The target is the molybdopterin synthase sulfur carrier subunit from Archaea.

Target sequence: MLVVFRAYGPVRDAVGAKTVERELPPDATLEDLLAELLAEHPDLADLLYADGDLGDAVSLTVDGVSVSRLDGLETTLSPGDEVRAAPPIHGG

Starting minibinder sequence: SPLEVLKAAIGIAIEAVIREMLAIHREGNPAYAGLRRRLAALYIYLQRQYRIVKKAVKRERERQQQ

Predicted complex (target, then binder):
Amino acid sequence: MLVVFRAYGPVRDAVGAKTVERELPPDATLEDLLAELLAEHPDLADLLYADGDLGDAVSLTVDGVSVSRLDGLETTLSPGDEVRAAPPIHGG
Amino acid sequence: SPLEVLKAAIGIAIEAVIREMLAIHREGNPAYAGLRRRLAALYIYLQRQYRIVKKAVKRERERQQQ
């Protein structure tokens, strides 16, 4: 299945592109997508992870829904899903 | 506690794996693409184990506070 990853801010800098498409197996999760991106762009590690979980440095959505309202890293992806990674709104 | 020691050990392993991934990435040798993939999978696995152990530490601490 084909999924779209859209990168903003520091994530875009690490990936080197705004939009990246990936072909994943059926029933692949968000974590499976991130594993493929990390293999190519290890600078993403500190942007995405803190203490075993998704950190607060990046806001992730699947089709506009925050992954914190879904199953986080275990969120199952569907064909044509858009995963967005953007910095949170700065408070200072 | 033994769980806190395990959590710390996993944390050290995570740091070692990401350091190796960054080193291989800086070299830019396409022959290492498979190794980068394996290290990325290991990194994700270790982060998952860290999360599991972190929860176990929290539960142990809560029992001791009763």
């Amino acid at each position: 299945m084909l999924v779209v990853f859209r990168a903003y801010g520091p994530v875009r800098d690490a990936v080197g592109a705004k939009t990246v498409e990936r072909e994943l197996p059926p029933d692949a999760t968000l974590e499976d997508l991130l594993a493929e991106l990390l293999a190519e762009h290890p600078d993403l590690a500190d942007l995405l992870y803190a203490d075993g979980d998704l950190g607060d440095a990046v806001s992730l959505t699947v089709d506009g829904v925050s992954v914190s309202r879904l199953d986080g890293l275990e969120t199952t992806l569907s064909p044509g899903d858009e995963v967005r990674a953007a910095p949170p709104i700065h408070g200072g | 506690s033994p769980l806190e020691v395990l959590k710390a050990a996993i944390g050290i392993a995570i740091e070692a794996v990401i350091r190796e991934m960054l080193a291989i990435h800086r070299e830019g040798n396409p022959a290492y693409a498979g190794l980068r993939r394996r290290l990325a999978a290991l990194y994700i696995y270790l982060q998952r184990q860290y999360r599991i152990v972190k929860k176990a530490v929290k539960r142990e601490r809560e029992r001791q506070q009763q």

Every structure and outcome here reflects a computed view of the interface, and none is a laboratory measurement.

Binder Arg36 hydrogen-bonds to the backbone of target Ala39. If only improvements are worth keeping, does R36F qualify?

It doesn't; predicted binding goes down. The mutant has no reliable docked position, and a rigid ring may suit this spot less than a flexible chain.

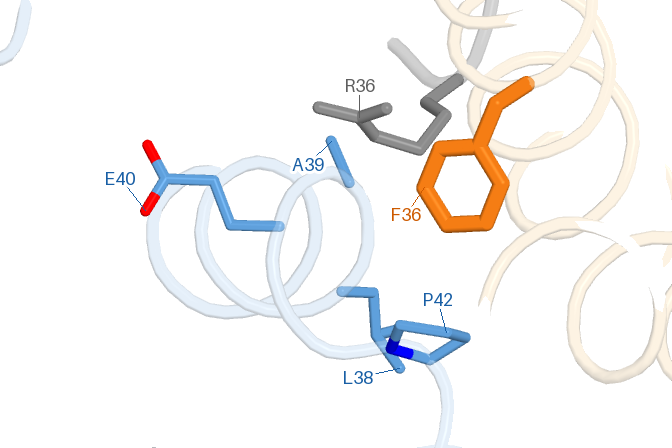
R36F near target Ala39 and Pro42, with the old side chain gray, the new one orange and target residues blue. Here and below, any dashes link polar atoms that lie close in one sampled model; a bond that most other predictions lack is treated as absent in the text.

Binder Ala40 rests on target Ala39, and binder Ile44 on target Glu31, Ala35, Leu38 and Tyr49. What does A40L/I44F do to engagement?

Much weaker engagement is predicted, and the binder's placement becomes uncertain. Both side chains grow and may crowd the target helix, though neither can be blamed alone.

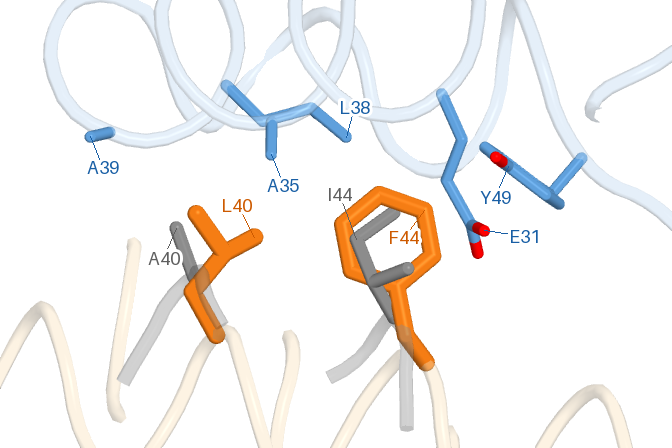
A40L/I44F beside target Glu31, Ala35, Leu38, Ala39 and Tyr49.

Binder His25 touches target Pro42, while binder Gln65 makes no lasting contact. Does H25N/Q65N bind less well than the best design so far?

No, it is predicted to bind about as well. Asn25 keeps the proline contact and Asn65 stays free. Binder Arg51 gains bonds to target Glu31 and Gly52, without evident benefit.

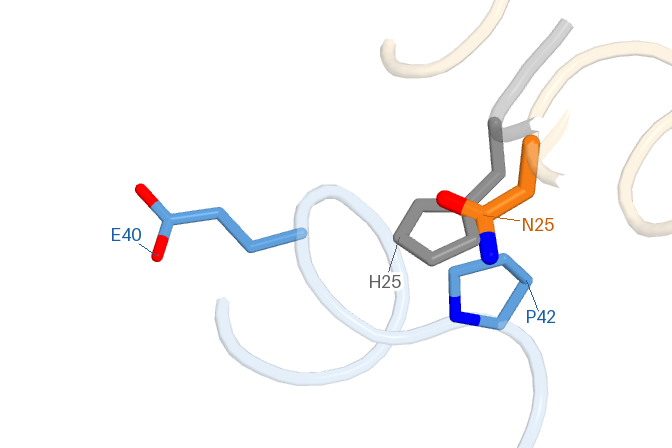
H25N beside target Glu40 and Pro42.

Binder Arg51 lies against target Gly52 and forms a salt bridge with target Asp53. Is binding enhanced by R51N?

No, predicted binding is greatly diminished, with no dependable bound arrangement. Short, neutral asparagine probably cannot replace arginine's reach and charge at this acidic loop.

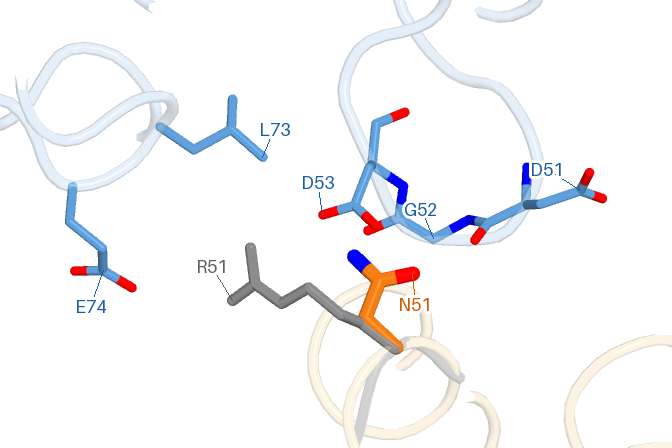
R51N laid onto the earlier design's pose, near target Gly52, Asp53 and Glu74.

Binder Leu22 contacts target Pro42 and Asp43. Does L22Y qualify as an improvement?

It doesn't; predicted binding is flat. Tyr22 keeps Pro42 and trades Asp43 for a hydrogen bond to target Asp46, perhaps an even exchange. Binder Arg51 again adds bonds to target Glu31 and Gly52.

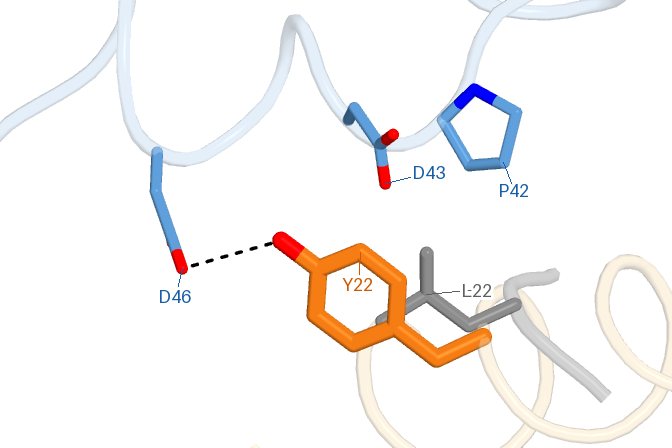
L22Y beside target Pro42, Asp43 and Asp46.

Binder His25 sits on target Pro42, and binder Ala33 has no regular partner. How does H25N/A33K affect engagement?

Essentially no change is predicted. Asn25 still meets the proline, and Lys33 finds no lasting contact, so its charge probably lies too far from the target to help.

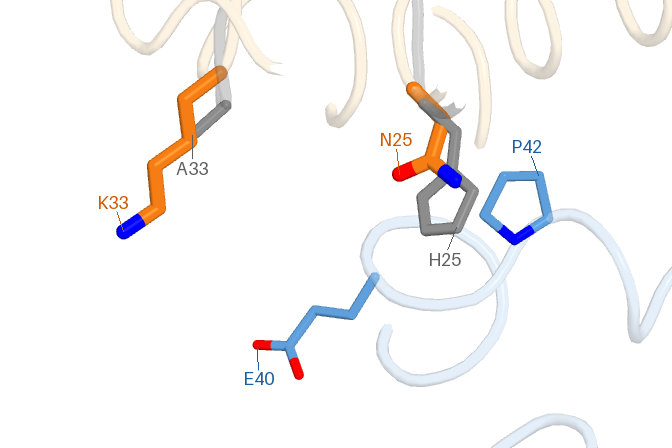
H25N/A33K with target Glu40 and Pro42.

Binder Gln47 touches target Tyr49 and hydrogen-bonds to the Gly52 backbone, while binder Lys54 bonds to the target's Asp51 backbone and pairs with Asp53. Does Q47G/K54M bind less well than the best design so far?

Yes, far less well in the prediction, which cannot place it with confidence. Both edits remove bonding groups, and glycine may also loosen the helix, but their effects are not separated here.

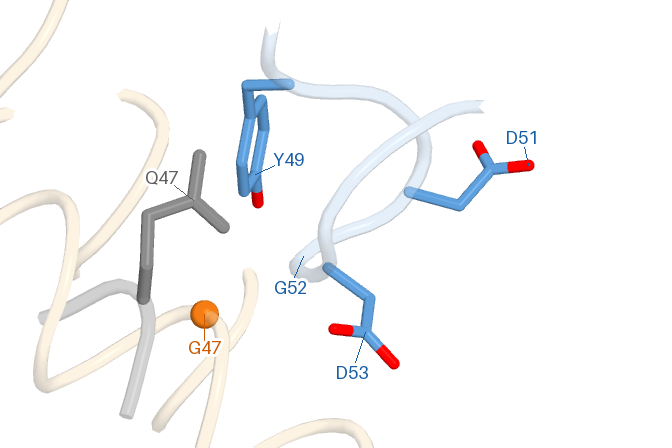
Q47G beside target Tyr49, Asp51, Gly52 and Asp53.

Binder Ala40 lies against target Ala39. Is binding enhanced by A40F?

No, modelled binding is diminished, and no clear docking emerges. The helices probably approach too closely here to admit a ring, which also fits the earlier mutant containing Leu40.

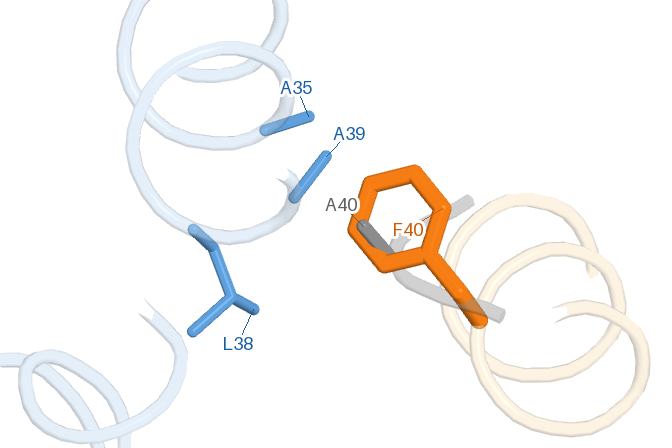
A40F beside target Ala35, Leu38 and Ala39.

Binder Tyr43 nestles against target Leu38, Ala45 and Tyr49. Does Y43F earn a place?

It does; predicted binding goes up, and the edit is the first carried forward. Phe43 keeps the same partners, and binder Arg51 gains a hydrogen bond to the target's Gly52 backbone. This largely nonpolar patch may prefer a ring without a hydroxyl, which is costly to bury unpaired.

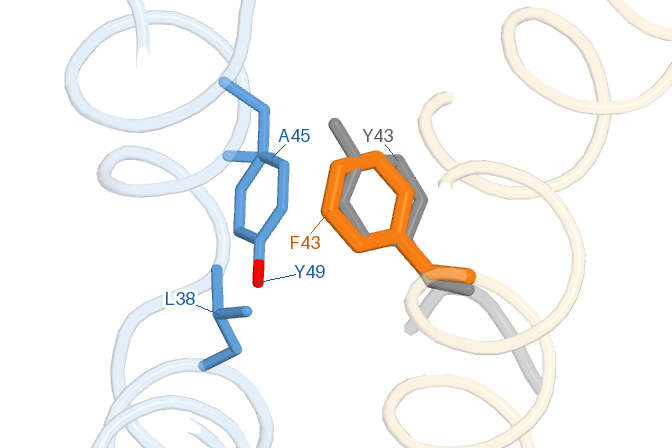
Y43F among target Leu38, Ala45 and Tyr49.

Binder Arg51 now holds both the backbone of target Gly52 and the charge of target Asp53. What is the consequence of R51V for engagement?

Far weaker engagement is expected, with no trustworthy pose. Valine's side chain can supply neither bond, which again suggests a need for length and positive charge.

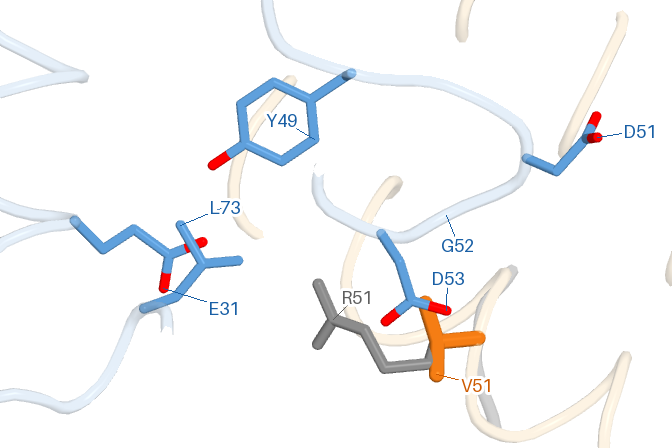
R51V laid onto the earlier design's pose, near target Glu31, Gly52 and Asp53.

Binder His25 leans on target Pro42. Does H25S bind less well than the best design so far?

No, about as well by prediction. Serine touches Pro42 just as asparagine does, so the histidine ring seems dispensable.

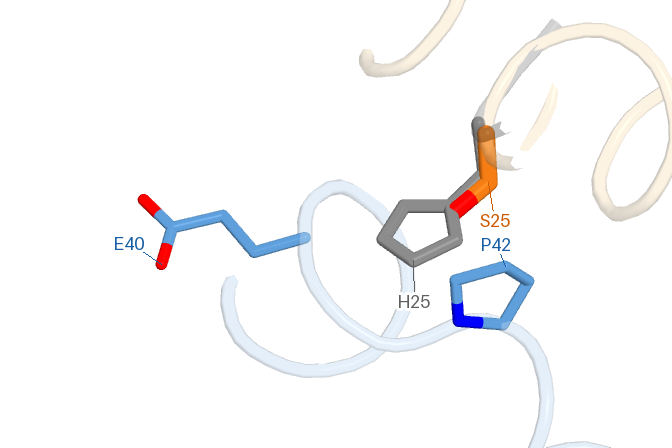
H25S beside target Glu40 and Pro42.

Binder Arg48 forms a salt bridge with target Glu31. Does R48T enhance binding?

No, computed binding is diminished. Thr48 only grazes target Glu31 and Gly52, and binder Leu22 loses touch with target Asp43. Removing the charge pair is the likely cost.

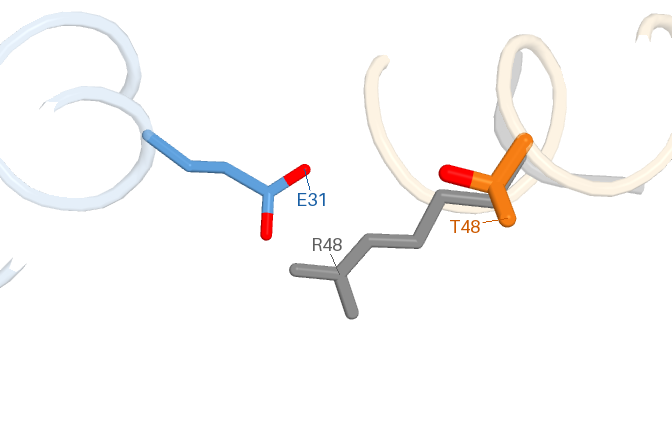
R48T beside target Glu31.

Binder Ile18 only brushes target Ala45 and Asp46, while binder Arg51 bonds to target Gly52 and Asp53. Does I18M/R51Q count as an improvement?

It doesn't; predicted binding falls, and the new contacts are uncertain. Losing arginine's charge would fit the other results at position 51, though the part played by Met18 is unknown.

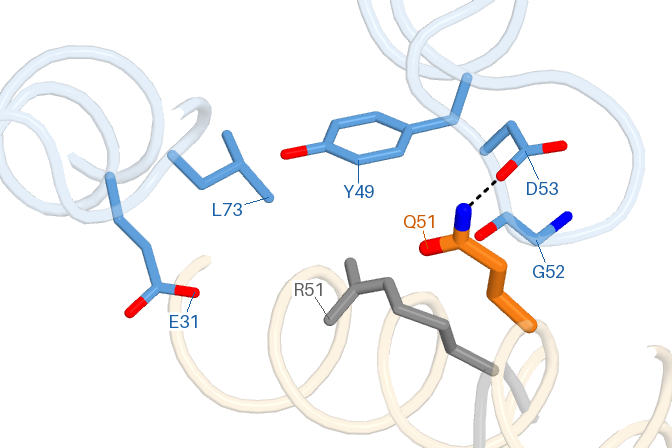
R51Q near target Glu31, Gly52 and Asp53.

With binder Ile18 still skimming target Ala45 and Asp46, what does I18K do to engagement?

Much stronger engagement is predicted, and I18K joins Y43F in the best design so far. Lys18 settles against both residues and forms a salt bridge with Asp46, probably supplying a charge partner that isoleucine could not. Binder Arg36 also picks up target Pro42 and the Ala39 backbone, while binder Leu22 releases target Asp43.

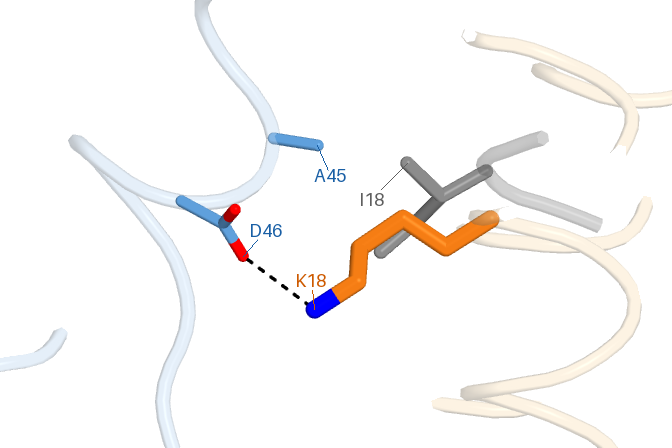
I18K beside target Ala45 and Asp46.

Binder Phe43 covers target Leu38, Ala45 and Tyr49, and binder Gln47 touches that tyrosine and bonds to the target's Gly52 backbone. Does F43L/Q47M bind less well than the best design so far?

Yes, it is predicted to bind far less well. Leu43 reaches only Leu38, and Met47 keeps its neighbours but lacks the hydrogen bond. Binder Ile44 and Arg51 also lose packing against target Tyr49 and Gly52, respectively. Poorer coverage and the missing bond may both contribute.

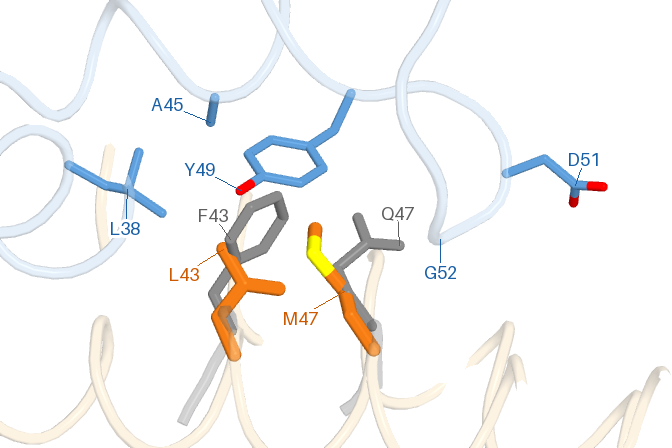
F43L/Q47M beside target Leu38, Ala45, Tyr49 and Gly52.

Binder Arg36 touches target Pro42 and bonds to the Ala39 backbone, while binder Ile44 meets target Glu31, Ala35, Leu38 and Tyr49. Is binding enhanced by R36M/I44V?

Yes, predicted binding is enhanced, and both edits are carried forward. Met36 rests on Ala39, and Val44 keeps only Glu31 and Ala35. Binder Met21 gains contact with target Leu38, binder Arg48 lies against target Glu31, and binder Arg51 forms a salt bridge with target Glu74. Smaller side chains may let the helices seat better, but neither edit can claim the credit alone.

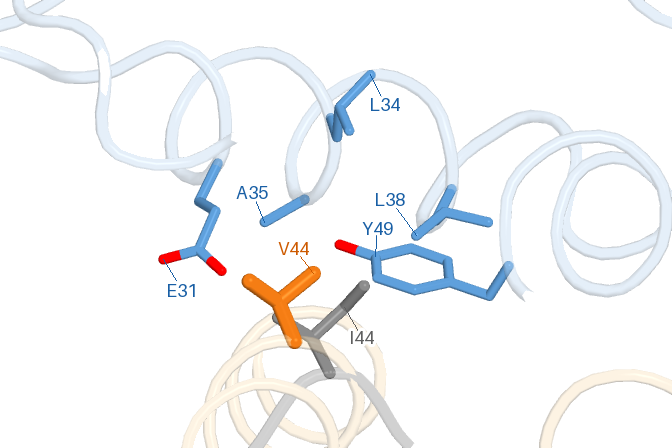
I44V near target Glu31, Ala35, Leu38 and Tyr49.

Binder Lys54 bonds to the backbone of target Asp51 and pairs with target Asp53. Does K54I make the cut?

It doesn't; predicted binding is flat, so lysine stays. Ile54 rests against Asp51, and binder Arg51 loses its bridge to Asp53 as binder Arg48 gains one to target Glu31. These changes may roughly cancel.

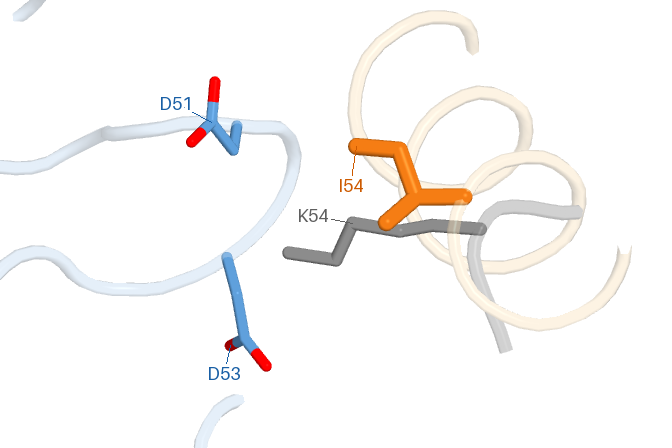
K54I beside target Asp51 and Asp53.

Binder Met36 sits against target Ala39. What follows from M36Q for engagement?

Weaker engagement is predicted. Gln36 hardly reaches Ala39, and binder Met21 and Arg48 lose their packing against target Leu38 and Glu31, respectively. A polar amide is probably a poorer match for alanine's methyl group.

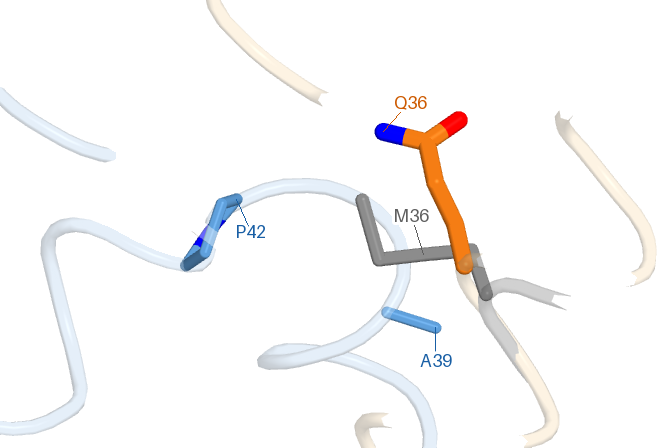
M36Q beside target Ala39 and Pro42.

With binder Met36 still on target Ala39, does M36Y bind less well than the best design so far?

Yes, far less well by prediction. Tyr36 touches target Ala39 and Pro42 and hydrogen-bonds to the Leu38 backbone, but binder Met21 loses Pro42 and binder Ala40 loses Ala39. The ring seems to win contacts by displacing its neighbours, consistent with phenylalanine's poor showing here.

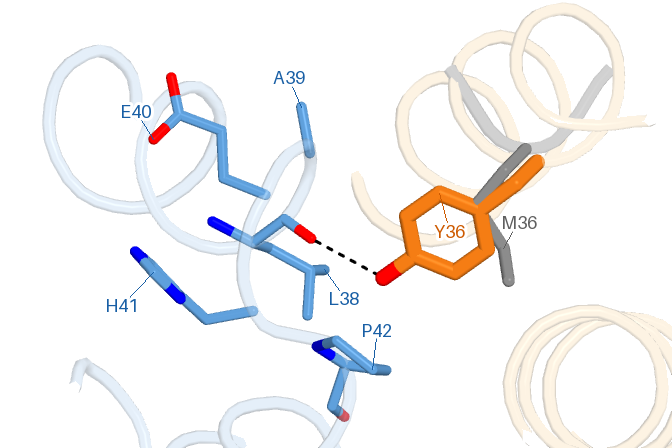
M36Y near target Leu38, Ala39 and Pro42, with the old binder laid onto the new pose.

Which design comes out best overall?

It carries I18K/R36M/Y43F/I44V and is predicted to bind far better than the start.

Final sequence: SPLEVLKAAIGIAIEAVKREMLAIHREGNPAYAGLMRRLAALFVYLQRQYRIVKKAVKRERERQQQ

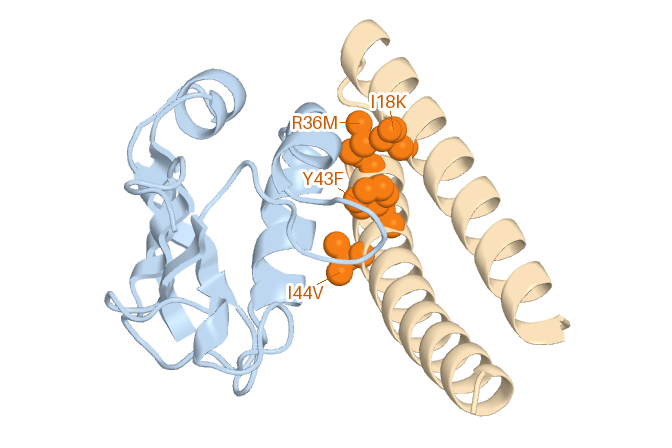
The whole final complex, with the target pale blue, the binder pale orange and side chains that differ from the start as orange spheres.

What does this target want from a binder?

The predictions favor a nonpolar centre flanked by positive charges. On the binder, that means lysine at 18 for target Asp46, arginine at 48 near target Glu31, and arginine at 51 for target Glu31, Asp53 and Glu74. Between them, phenylalanine at 43 suits the target's Leu38, Ala45 and Tyr49 patch, and position 40 does best kept small. Methionine at 36 and valine at 44 are favored together. Glutamine at 47 appears useful for bonding to the target's Gly52 backbone, though it is only changed alongside other edits.

Binder positions 22, 25 and 54 tolerate the replacements tried. The predictions discourage rings at 36 or 40, glutamine at 36, enlarging 40 and 44 together, and neutral replacements for the arginines at 48 and 51.